Working through swaps on a minibinder for Acinetobacter N-acetylglutamate synthase

The surface this binder covered on Acinetobacter N-acetylglutamate synthase consisted of an exposed beta-strand edge, the N-terminal segment leading into it, and a neighboring helix with both hydrophobic and charged side chains. Nothing was tested at the bench, so all structures and effects on binding here are model predictions.

Target sequence: MLFKYALDQFLIQKIDELPEQIIELSLVSQNEGFRFINRLIDEYQSGQNCFDQEGEALYSMQYANQLIAIGGINTTLNKDMGRLRRFYVHPEYRRHGMGELLLRAIEEHAKKYFNEIVLYTDTHRAAAFYKKMGYSETNIPNSNFSKRMK

Starting 77-residue binder: NEKDLFMVALRLENKYSDSVDYLVVPPDVDLEEVLKEVLEYMKVKKITIEVKTKDKERLEKVKEIGKKFGIEVIEEN

Predicted complex (target, then binder):
């Protein structure tokens, strides 16, 4: 009973393996019209992108053994610059700052390796979220938002 | 509404790696009991309490718990 408090909370962790629960999250994301979680799975399974290069990381958010969010940071050709990738929060858990906490965890990791984070998004909701989190529009190639870490 | 936001998270620095985990403590969960469980059962080298709220009484309660455990409390805006 007492041990249960810590295990029943929302837990954000760096992960070294893609959890099996990612399949259910991918179906949820497809229902919203997104395909990038499917690409995450395909690229991870093929070895094309396992978020395992220096400075890279993949983070999960879990609640009661359910995967409710995922997100990561990849390297770019510019070693001072990391790319936020595969950032998704289950729609039922988008309230009360959960996406904010996940992004902050990724940024805290990324600032140890990169001076700037870039990303690309084509939805108004995501753009508004990133602006709230201190990202600004950018002309950096293959990106439309960026934030300096240092 | 953002006016009513009260969020507490424990920033957990792992003892045997350089990774950092976050444990979110909902408002209806006893923060002190969660801290006791973390300290007893988890392999952490440092805990920081992060709090985001406009409720000054709730903020002071969190700060008081931080002092009791010797844990830094950081306010987020």
């Amino acid at each position: 009973m007492l041990f249960k408090y810590a295990l029943d909370q929302f837990l954000i962790q760096k992960i070294d393996e893609l959890p099996e629960q990612i399949i259910e999250l991918s179906l949820v994301s497809q229902n919203e019209g997104f395909r990038f979680i499917n690409r995450l799975i395909d690229e991870y399974q093929s070895g094309q992108n396992c978020f395992d290069q220096e400075g890279e990381a993949l983070y999960s958010m879990q609640y009661a053994n359910q995967l409710i969010a995922i997100g990561g940071i990849n390297t770019t050709l510019n070693k001072d610059m990391g790319r936020l990738r595969r950032f998704y929060v289950h729609p039922e858990y988008r309230r009360h700052g959960m996406g904010e906490l996940l992004l902050r965890a990724i940024e805290e990791h990324a600032k140890k390796y990169f001076n700037e984070i870039v990303l690309y998004t084509d939805t108004h909701r995501a753009a508004a979220f990133y602006k709230k989190m201190g990202y600004s529009e950018t002309n950096i190639p293959n990106s439309n938002f960026s934030k300096r870490m240092k | 509404n953002e006016k009513d936001l009260f969020m507490v998270a424990l920033r957990l620095e792992n003892k045997y790696s350089d990774s950092v985990d976050y444990l979110v403590v909902p408002p209806d969960v006893d923060l002190e009991e969660v801290l006791k469980e973390v300290l007893e059962y988890m392999k952490v080298k440092k805990i920081t309490i992060e709090v985001k709220t406009k409720d000054k009484e709730r903020l002071e309660k969190v700060k008081e718990i931080g002092k009791k455990f010797g844990i830094e409390v950081i306010e987020e805006n």

At the start, Y22 and V24 on the binder's second strand made backbone hydrogen bonds with target I12 and F10. The binder's first helix lay against the target's N-terminal segment, while binder K52, E50 and R11 formed salt bridges with target E100, R104 and E108, respectively. Each mutant was built on and compared with the parent, meaning the best design up to that point.

Let's talk about S19Q+L23M. Binder S19, in a loop, rested on target K14, and L23, on the second strand, contacted target A6, Q9 and L11. Predicted binding hardly changed, so the parent stayed. Methionine kept target Q9 and L11, glutamine only grazed K14, and binder D18 lost its hydrogen bond to target K112. A flexible hydrophobic side chain seemed an adequate substitute at 23.

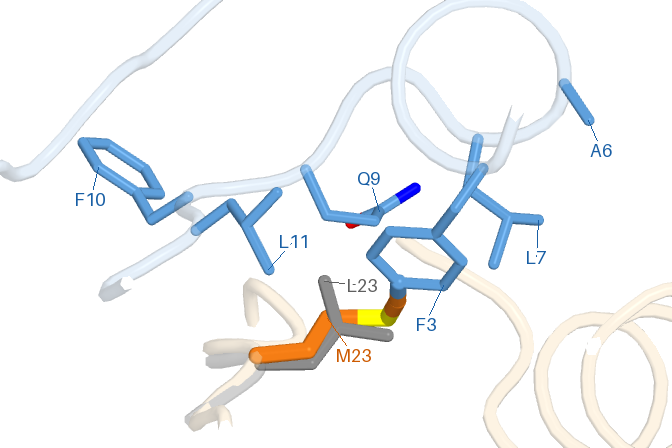
L23M is shown with the old side chain in gray, the new one in orange, and target residues including A6, Q9 and L11 in blue. Dashes in these pictures mark polar contacts in a single prediction; some don't hold up in repeat predictions, and the text doesn't count them.

In E2P+V25A+E37N, binder loop residue E2 had no stable partner, V25 brushed target Q9, and helix residue E37 hydrogen-bonded to the backbone of target F3, K4 and Y5. The set was about neutral for computed binding and was not kept. Asparagine made no lasting contact, and the salt bridge from binder E50 to target R104 disappeared. The contacts don't explain why these losses cost so little.

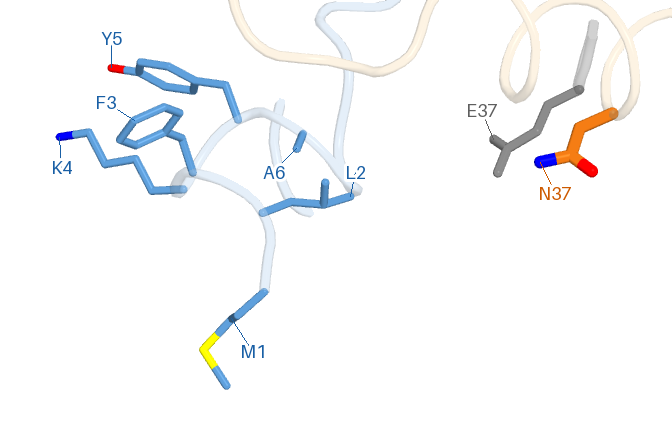
E37N is shown beside target residues M1 through A6.

Mutant V24L+P26L changed binder V24, which sat against target F10 and L101, and loop residue P26, which skimmed target Q9. Predicted affinity increased, and this became the parent. Binder L24 preserved the strand pairing and also reached target M98, while L26 lay against target F10 and made a backbone hydrogen bond to Q9. Fuller coverage of this hydrophobic patch probably outweighed contacts lost by binder M7 and D18, though neither swap was tested alone.

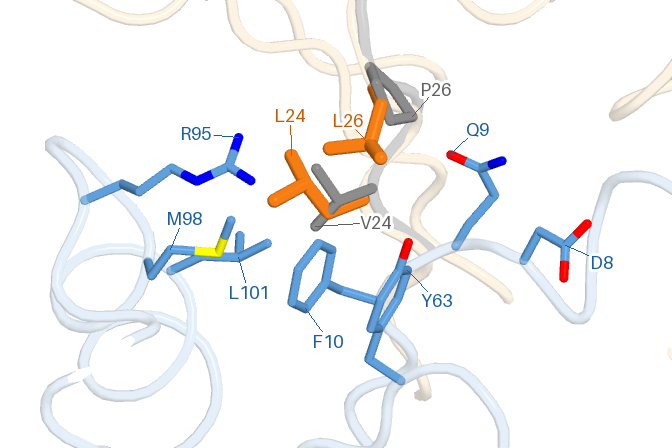
V24L+P26L is shown with target Q9, F10, Y63, M98 and L101.

Consider V20W+E50P. Binder V20, on the second strand, was marginally in contact with target Y59, as was E50, on the third, with target R104. The pair hurt modelled binding badly and was dropped. The binder could no longer be placed reliably. Tryptophan may have been too bulky, and proline, lacking a backbone NH, may have disrupted the binder's sheet.

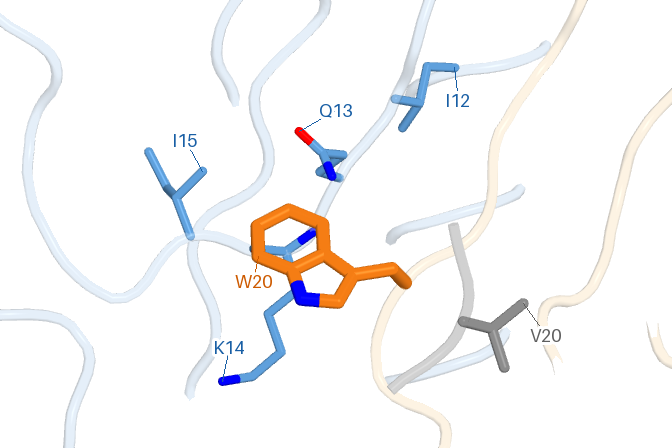
V20W is overlaid on the parent's pose near target I12, Q13, K14 and I15.

D18G+L23S replaced binder loop residue D18, by now just brushing target K112, and L23, which covered target A6, Q9 and L11. It was strongly unfavorable for predicted binding and was discarded. No dependable bound structure emerged. Serine would strip away the hydrophobic contact that leucine and methionine supplied, although a loop loosened by glycine could share the blame.

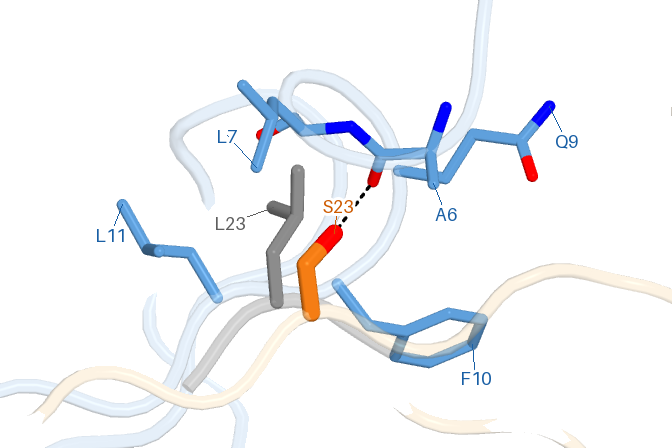
L23S is shown with target A6, Q9 and L11.

Mutant R11D+Y22F altered two partners of target E108: binder R11, on the first strand, formed a salt bridge with it, and Y22 hydrogen-bonded to it while lying on target I12 and A105. Computed affinity fell far below that of the parent, which stayed. The pose was uncertain, but aspartate would face a like charge and phenylalanine lacks the hydroxyl, so either could have been responsible.

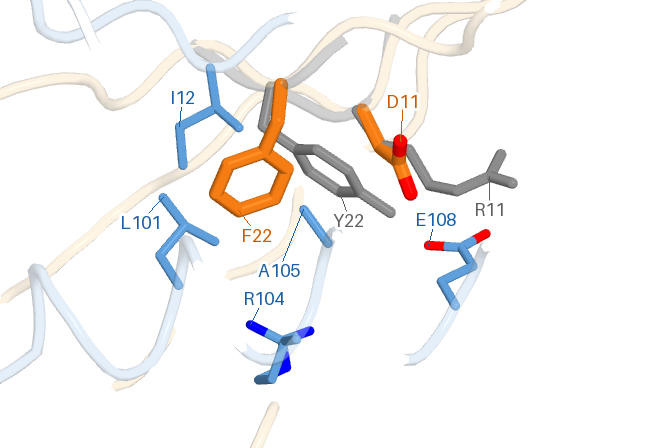
R11D+Y22F is overlaid on the parent's pose near target I12, A105 and E108.

Let's look at L23F+E37D. Binder L23 lay against target A6, Q9 and L11, and E37 hydrogen-bonded to the backbone of target K4, Y5 and A6. The pair was predicted to hurt binding severely and was rejected, with no trustworthy pose to inspect. Since a shorter residue at 37 had been tolerated earlier, the rigid ring at 23 was the likelier culprit, though that remained an inference.

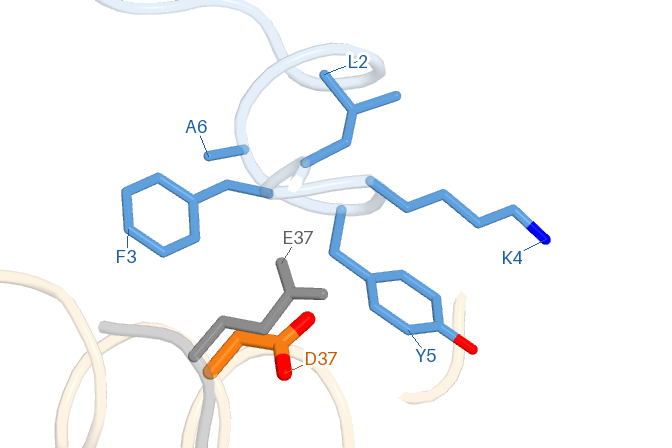
E37D is shown beside target F3, K4, Y5 and A6.

In D21L+Y41V, binder D21 on the second strand had hydrogen-bonded to target Q13, and Y41 on the first helix had covered target M1 and F3. The combination was highly unfavorable for modelled binding and was set aside. The model could not settle on a complex. Losing a polar partner, a broad aromatic contact, or both could account for that.

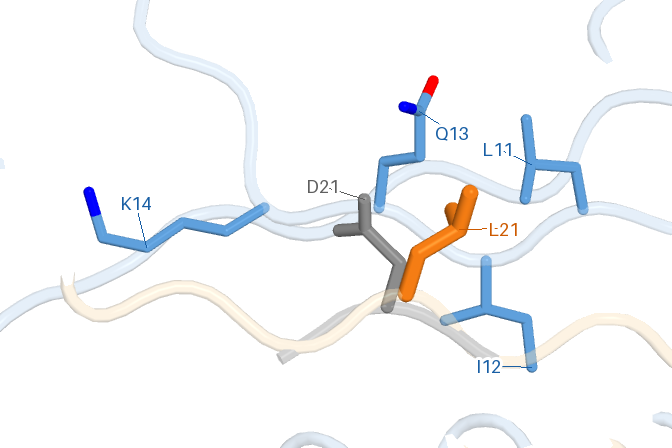
D21L is overlaid on the parent's pose beside target L11 through K14.

Mutant V20F changed only the binder valine that grazed target Y59. Predicted affinity decreased, so valine stayed. The binder's placement was again unreliable. Together with the tryptophan mutant, this suggested that position 20 had little room for an aromatic ring despite its slight contact with the target.

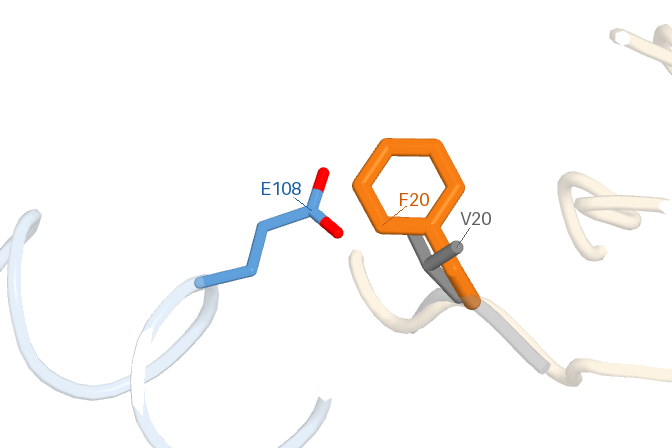
V20F is shown with target E108.

Take S19D+K52R. Binder S19 leaned on target K14, and K52, on the third strand, formed a salt bridge with target E100. The pair helped predicted binding and was carried forward. Both new residues kept the same partners, so the contacts gave no clear explanation. Aspartate may have complemented the lysine's charge, or arginine may have engaged the glutamate with better geometry.

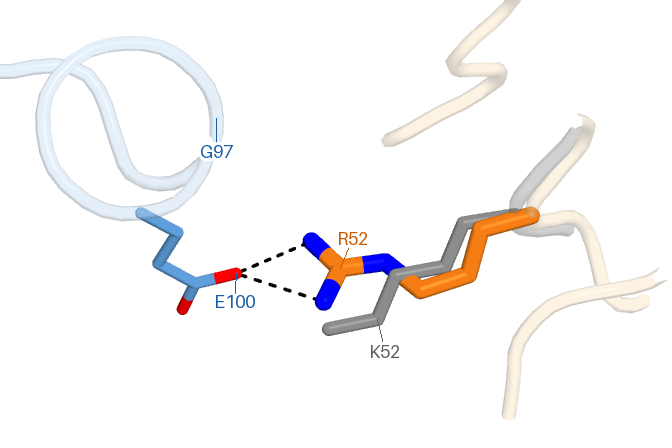
K52R is shown with target G97 and E100.

M7R replaced a methionine on the binder's first strand that rested on target G97. It was favorable for computed binding and joined the parent. Arginine hydrogen-bonded to the backbone of target G97, and binder E50 regained its salt bridge with target R104. These polar gains apparently outweighed placing the new positive charge close to R104.

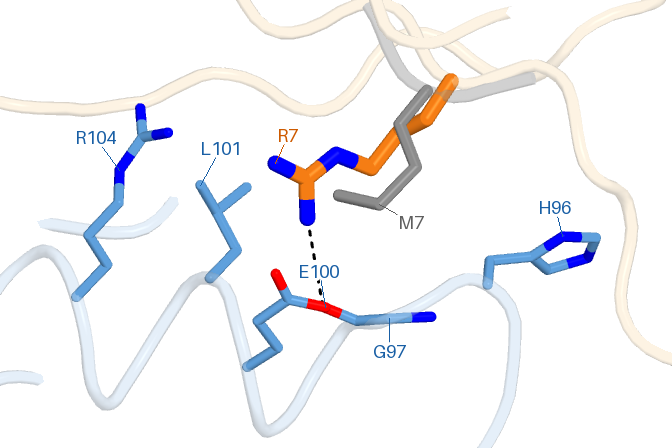
M7R is shown with target G97, E100, L101 and R104.

Mutant A9V+D21N+V29F changed binder A9 on the first strand, D21 on the second and V29 in a loop, which contacted target L101, Q13 and Q9, respectively. Predicted affinity rose, and all three swaps were kept. Binder N21 held Q13 and added a hydrogen bond to the backbone of target K14, and F29 spread over target Y5, D8 and Q9, while binder V9 only skimmed L101. Elsewhere, binder D19 gained a salt bridge with target K14 and L26 reached target Y63, though R7 lost its bond to target G97. The new polar contacts and the aromatic packing were both plausible contributors, but the credit could not be divided.

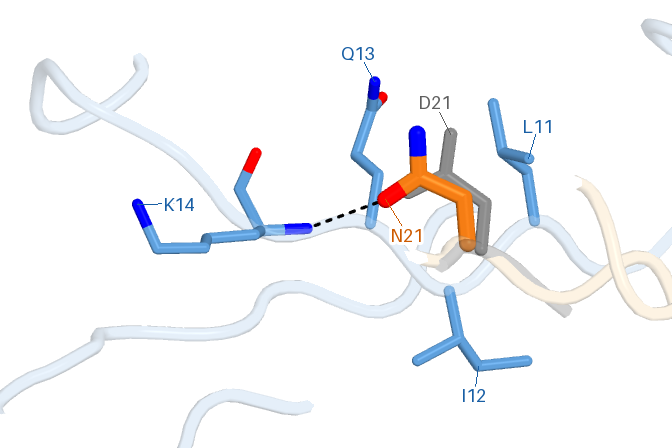
D21N is shown beside target L11, I12, Q13 and K14.

Let's talk about E2L+N21I. Binder E2 had no regular target contact, whereas N21 engaged target Q13 and the K14 backbone. The pair hurt modelled binding and was dropped. The new leucine found no partner, and isoleucine lay on target L11 instead. Binder D19 lost target K14, and binder L24 lost target L101. Isoleucine's side chain cannot hydrogen-bond, which made it the natural suspect.

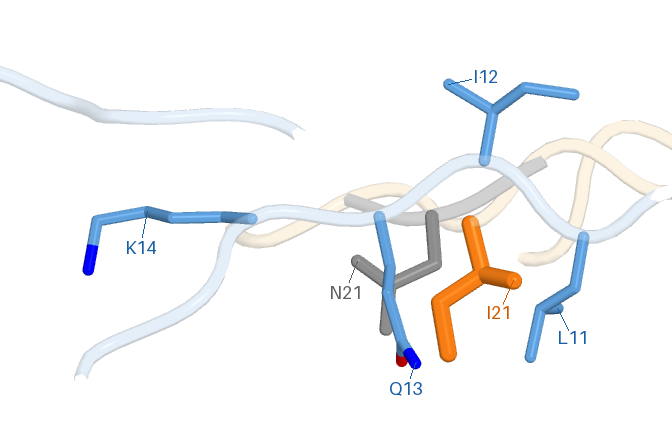
N21I is shown with target L11, Q13 and K14.

E2L alone changed just that unengaged glutamate near the binder's N terminus. It was essentially neutral for predicted binding and was not adopted. Leucine made only glancing contact with target H96, probably too peripheral to matter, which pointed further toward N21I as the cause of the preceding loss.

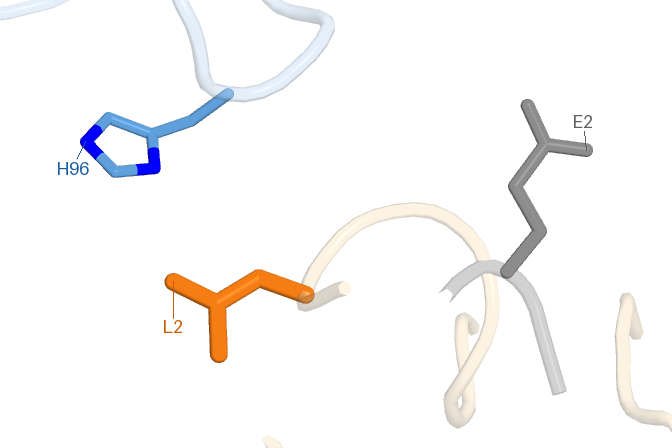
E2L is shown near target H96, with the parent overlaid on the mutant's pose.

Mutant V20P+N21I replaced neighbors on the binder's second strand, V20 lightly touching target Y59 and N21 bonded to the target K14 backbone. Computed affinity dropped sharply, and the parent stood. Proline grazed target I12 and E108, and isoleucine contacted target L11 and Q13 without the hydrogen bond. Binder L23 regained target A6, but proline may have compounded the polar loss by distorting the pairing strand.

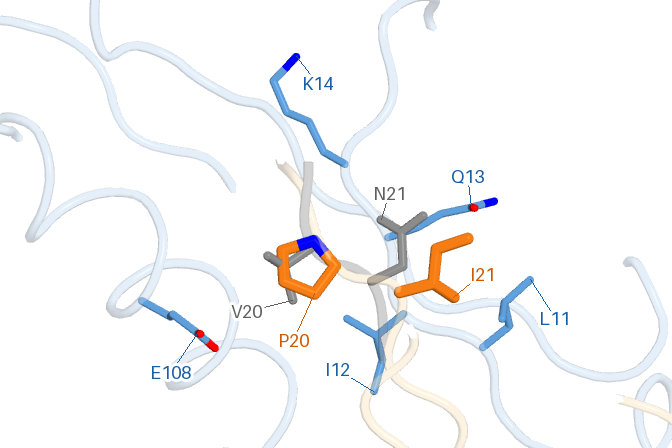
V20P+N21I is shown with target L11 through K14 and E108.

Consider N21Y+Y41W. Binder N21 contacted target Q13 and K14, and Y41 sat on target L2 and F3. The pair was predicted to hurt binding greatly and was rejected. Tyrosine at 21 kept Q13 but lost the backbone bond, and tryptophan made no stable contact. Binder D19 and L24 again let go of target K14 and L101. Two separate parts of the interface seemed to have weakened together.

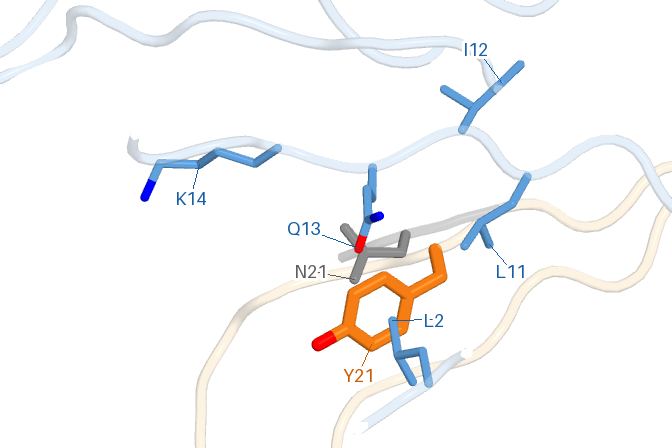
N21Y is shown with target L2, L11, Q13 and K14.

In E33P+G66A, binder E33 on the first helix had rested on target Y5, while G66 on the second helix had no consistent contact. The pair was roughly neutral for modelled binding, leaving the parent unchanged. Proline still met Y5 and alanine stayed out of the interface, suggesting that the Y5 contact did not need a charge at 33.

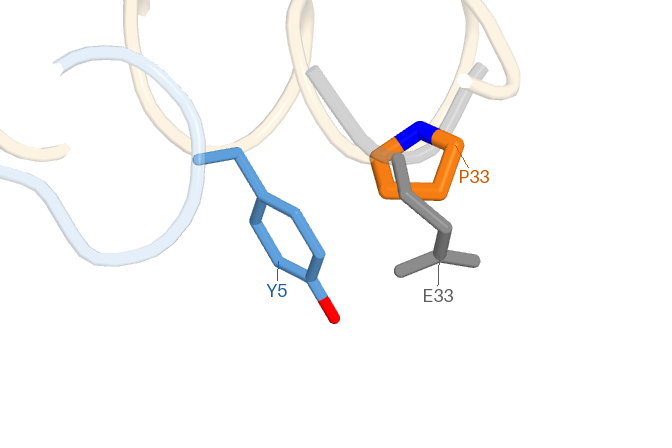
E33P is shown with target Y5.

Mutant E2L+N21I+F29V changed the binder's unengaged E2, its N21 at target Q13 and K14, and its F29 over target Y5, D8 and Q9. Predicted affinity decreased, and the parent was retained. Leucine remained unengaged, isoleucine moved to target L11, and valine kept only Q9, although binder V34 picked up target Y5. Binder D19 and L24 lost target K14 and L101. The result resembled E2L+N21I, so the ring's own contribution stayed unclear.

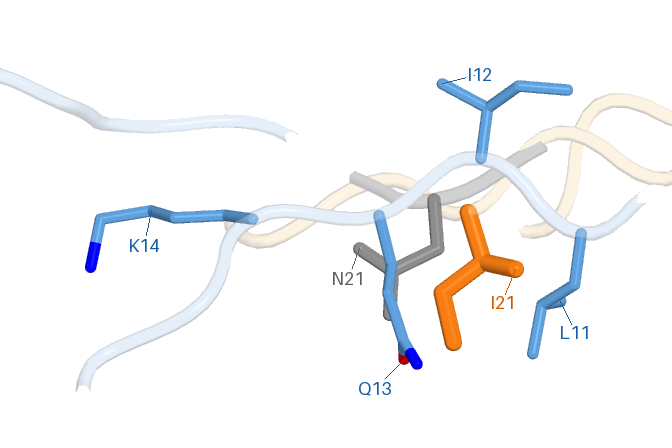
N21I is shown beside target residues L11 through K14.

Take N21I by itself, removing the binder amide that lay on target Q13 and bonded to the K14 backbone. It hurt predicted binding, so asparagine stayed. Isoleucine settled on target L11, and binder D19 and L24 once more lost target K14 and L101. Renewed contacts from binder R7 to target G97 and from Y22 to target L101 did not compensate. This swap was enough to cause a loss, probably because asparagine's hydrogen bond helped position the strand and adjoining loop.

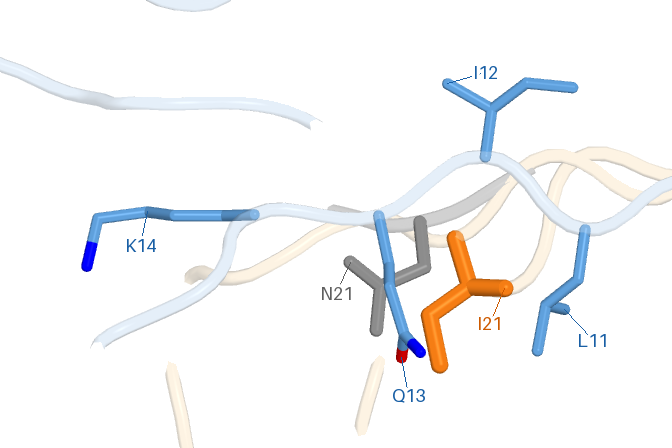
N21I is shown with target L11, I12, Q13 and K14.

The best design overall carried M7R+A9V+S19D+D21N+V24L+P26L+V29F+K52R. It had a confidently modelled interface and was predicted to bind far better than the start.

Final binder: NEKDLFRVVLRLENKYSDDVNYLLVLPDFDLEEVLKEVLEYMKVKKITIEVRTKDKERLEKVKEIGKKFGIEVIEEN

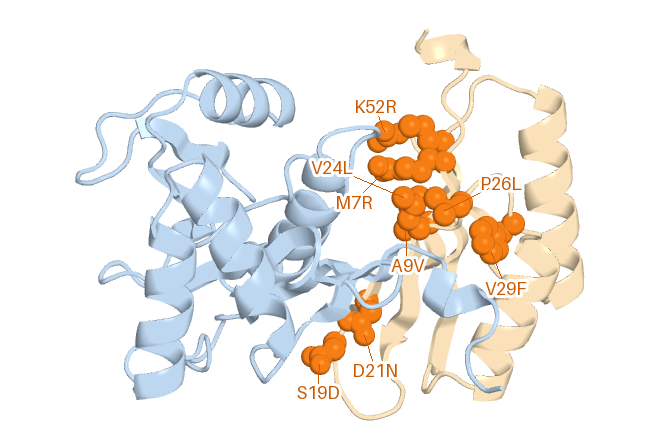
The final complex is shown with the target in pale blue, the binder in pale orange, and side chains that differ from the start as orange spheres.

For this target, the predictions favored a binder strand paired with target I12 and F10 through binder positions 22 and 24. Hydrophobic side chains surrounded that pairing: tyrosine at 22, leucine or methionine at 23, and leucines at 24 and 26 covering target F10, Y63, M98 and L101 between them. Binder F29, E37 and Y41 covered the target's N-terminal segment, although the hydrogen bonds from 37 appeared dispensable in an early mutant.

Around that core, the predictions favored matched polar groups. Asparagine at binder 21 reached the target K14 backbone, and aspartate at 19 paired with its side chain. Arginines at binder 7 and 52 ended up in salt bridges with target E100, as did glutamates at 50 and 76 with target R104.

The clearest things to avoid, each predicted to weaken binding alone, were isoleucine at binder 21 and phenylalanine at 20. Other warnings came only from combined swaps and were less certain: proline at 20 or 50, tryptophan at 20, leucine or tyrosine at 21, serine or phenylalanine at 23, replacing Y41, and putting aspartate at 11 while removing the Y22 hydroxyl near target E108.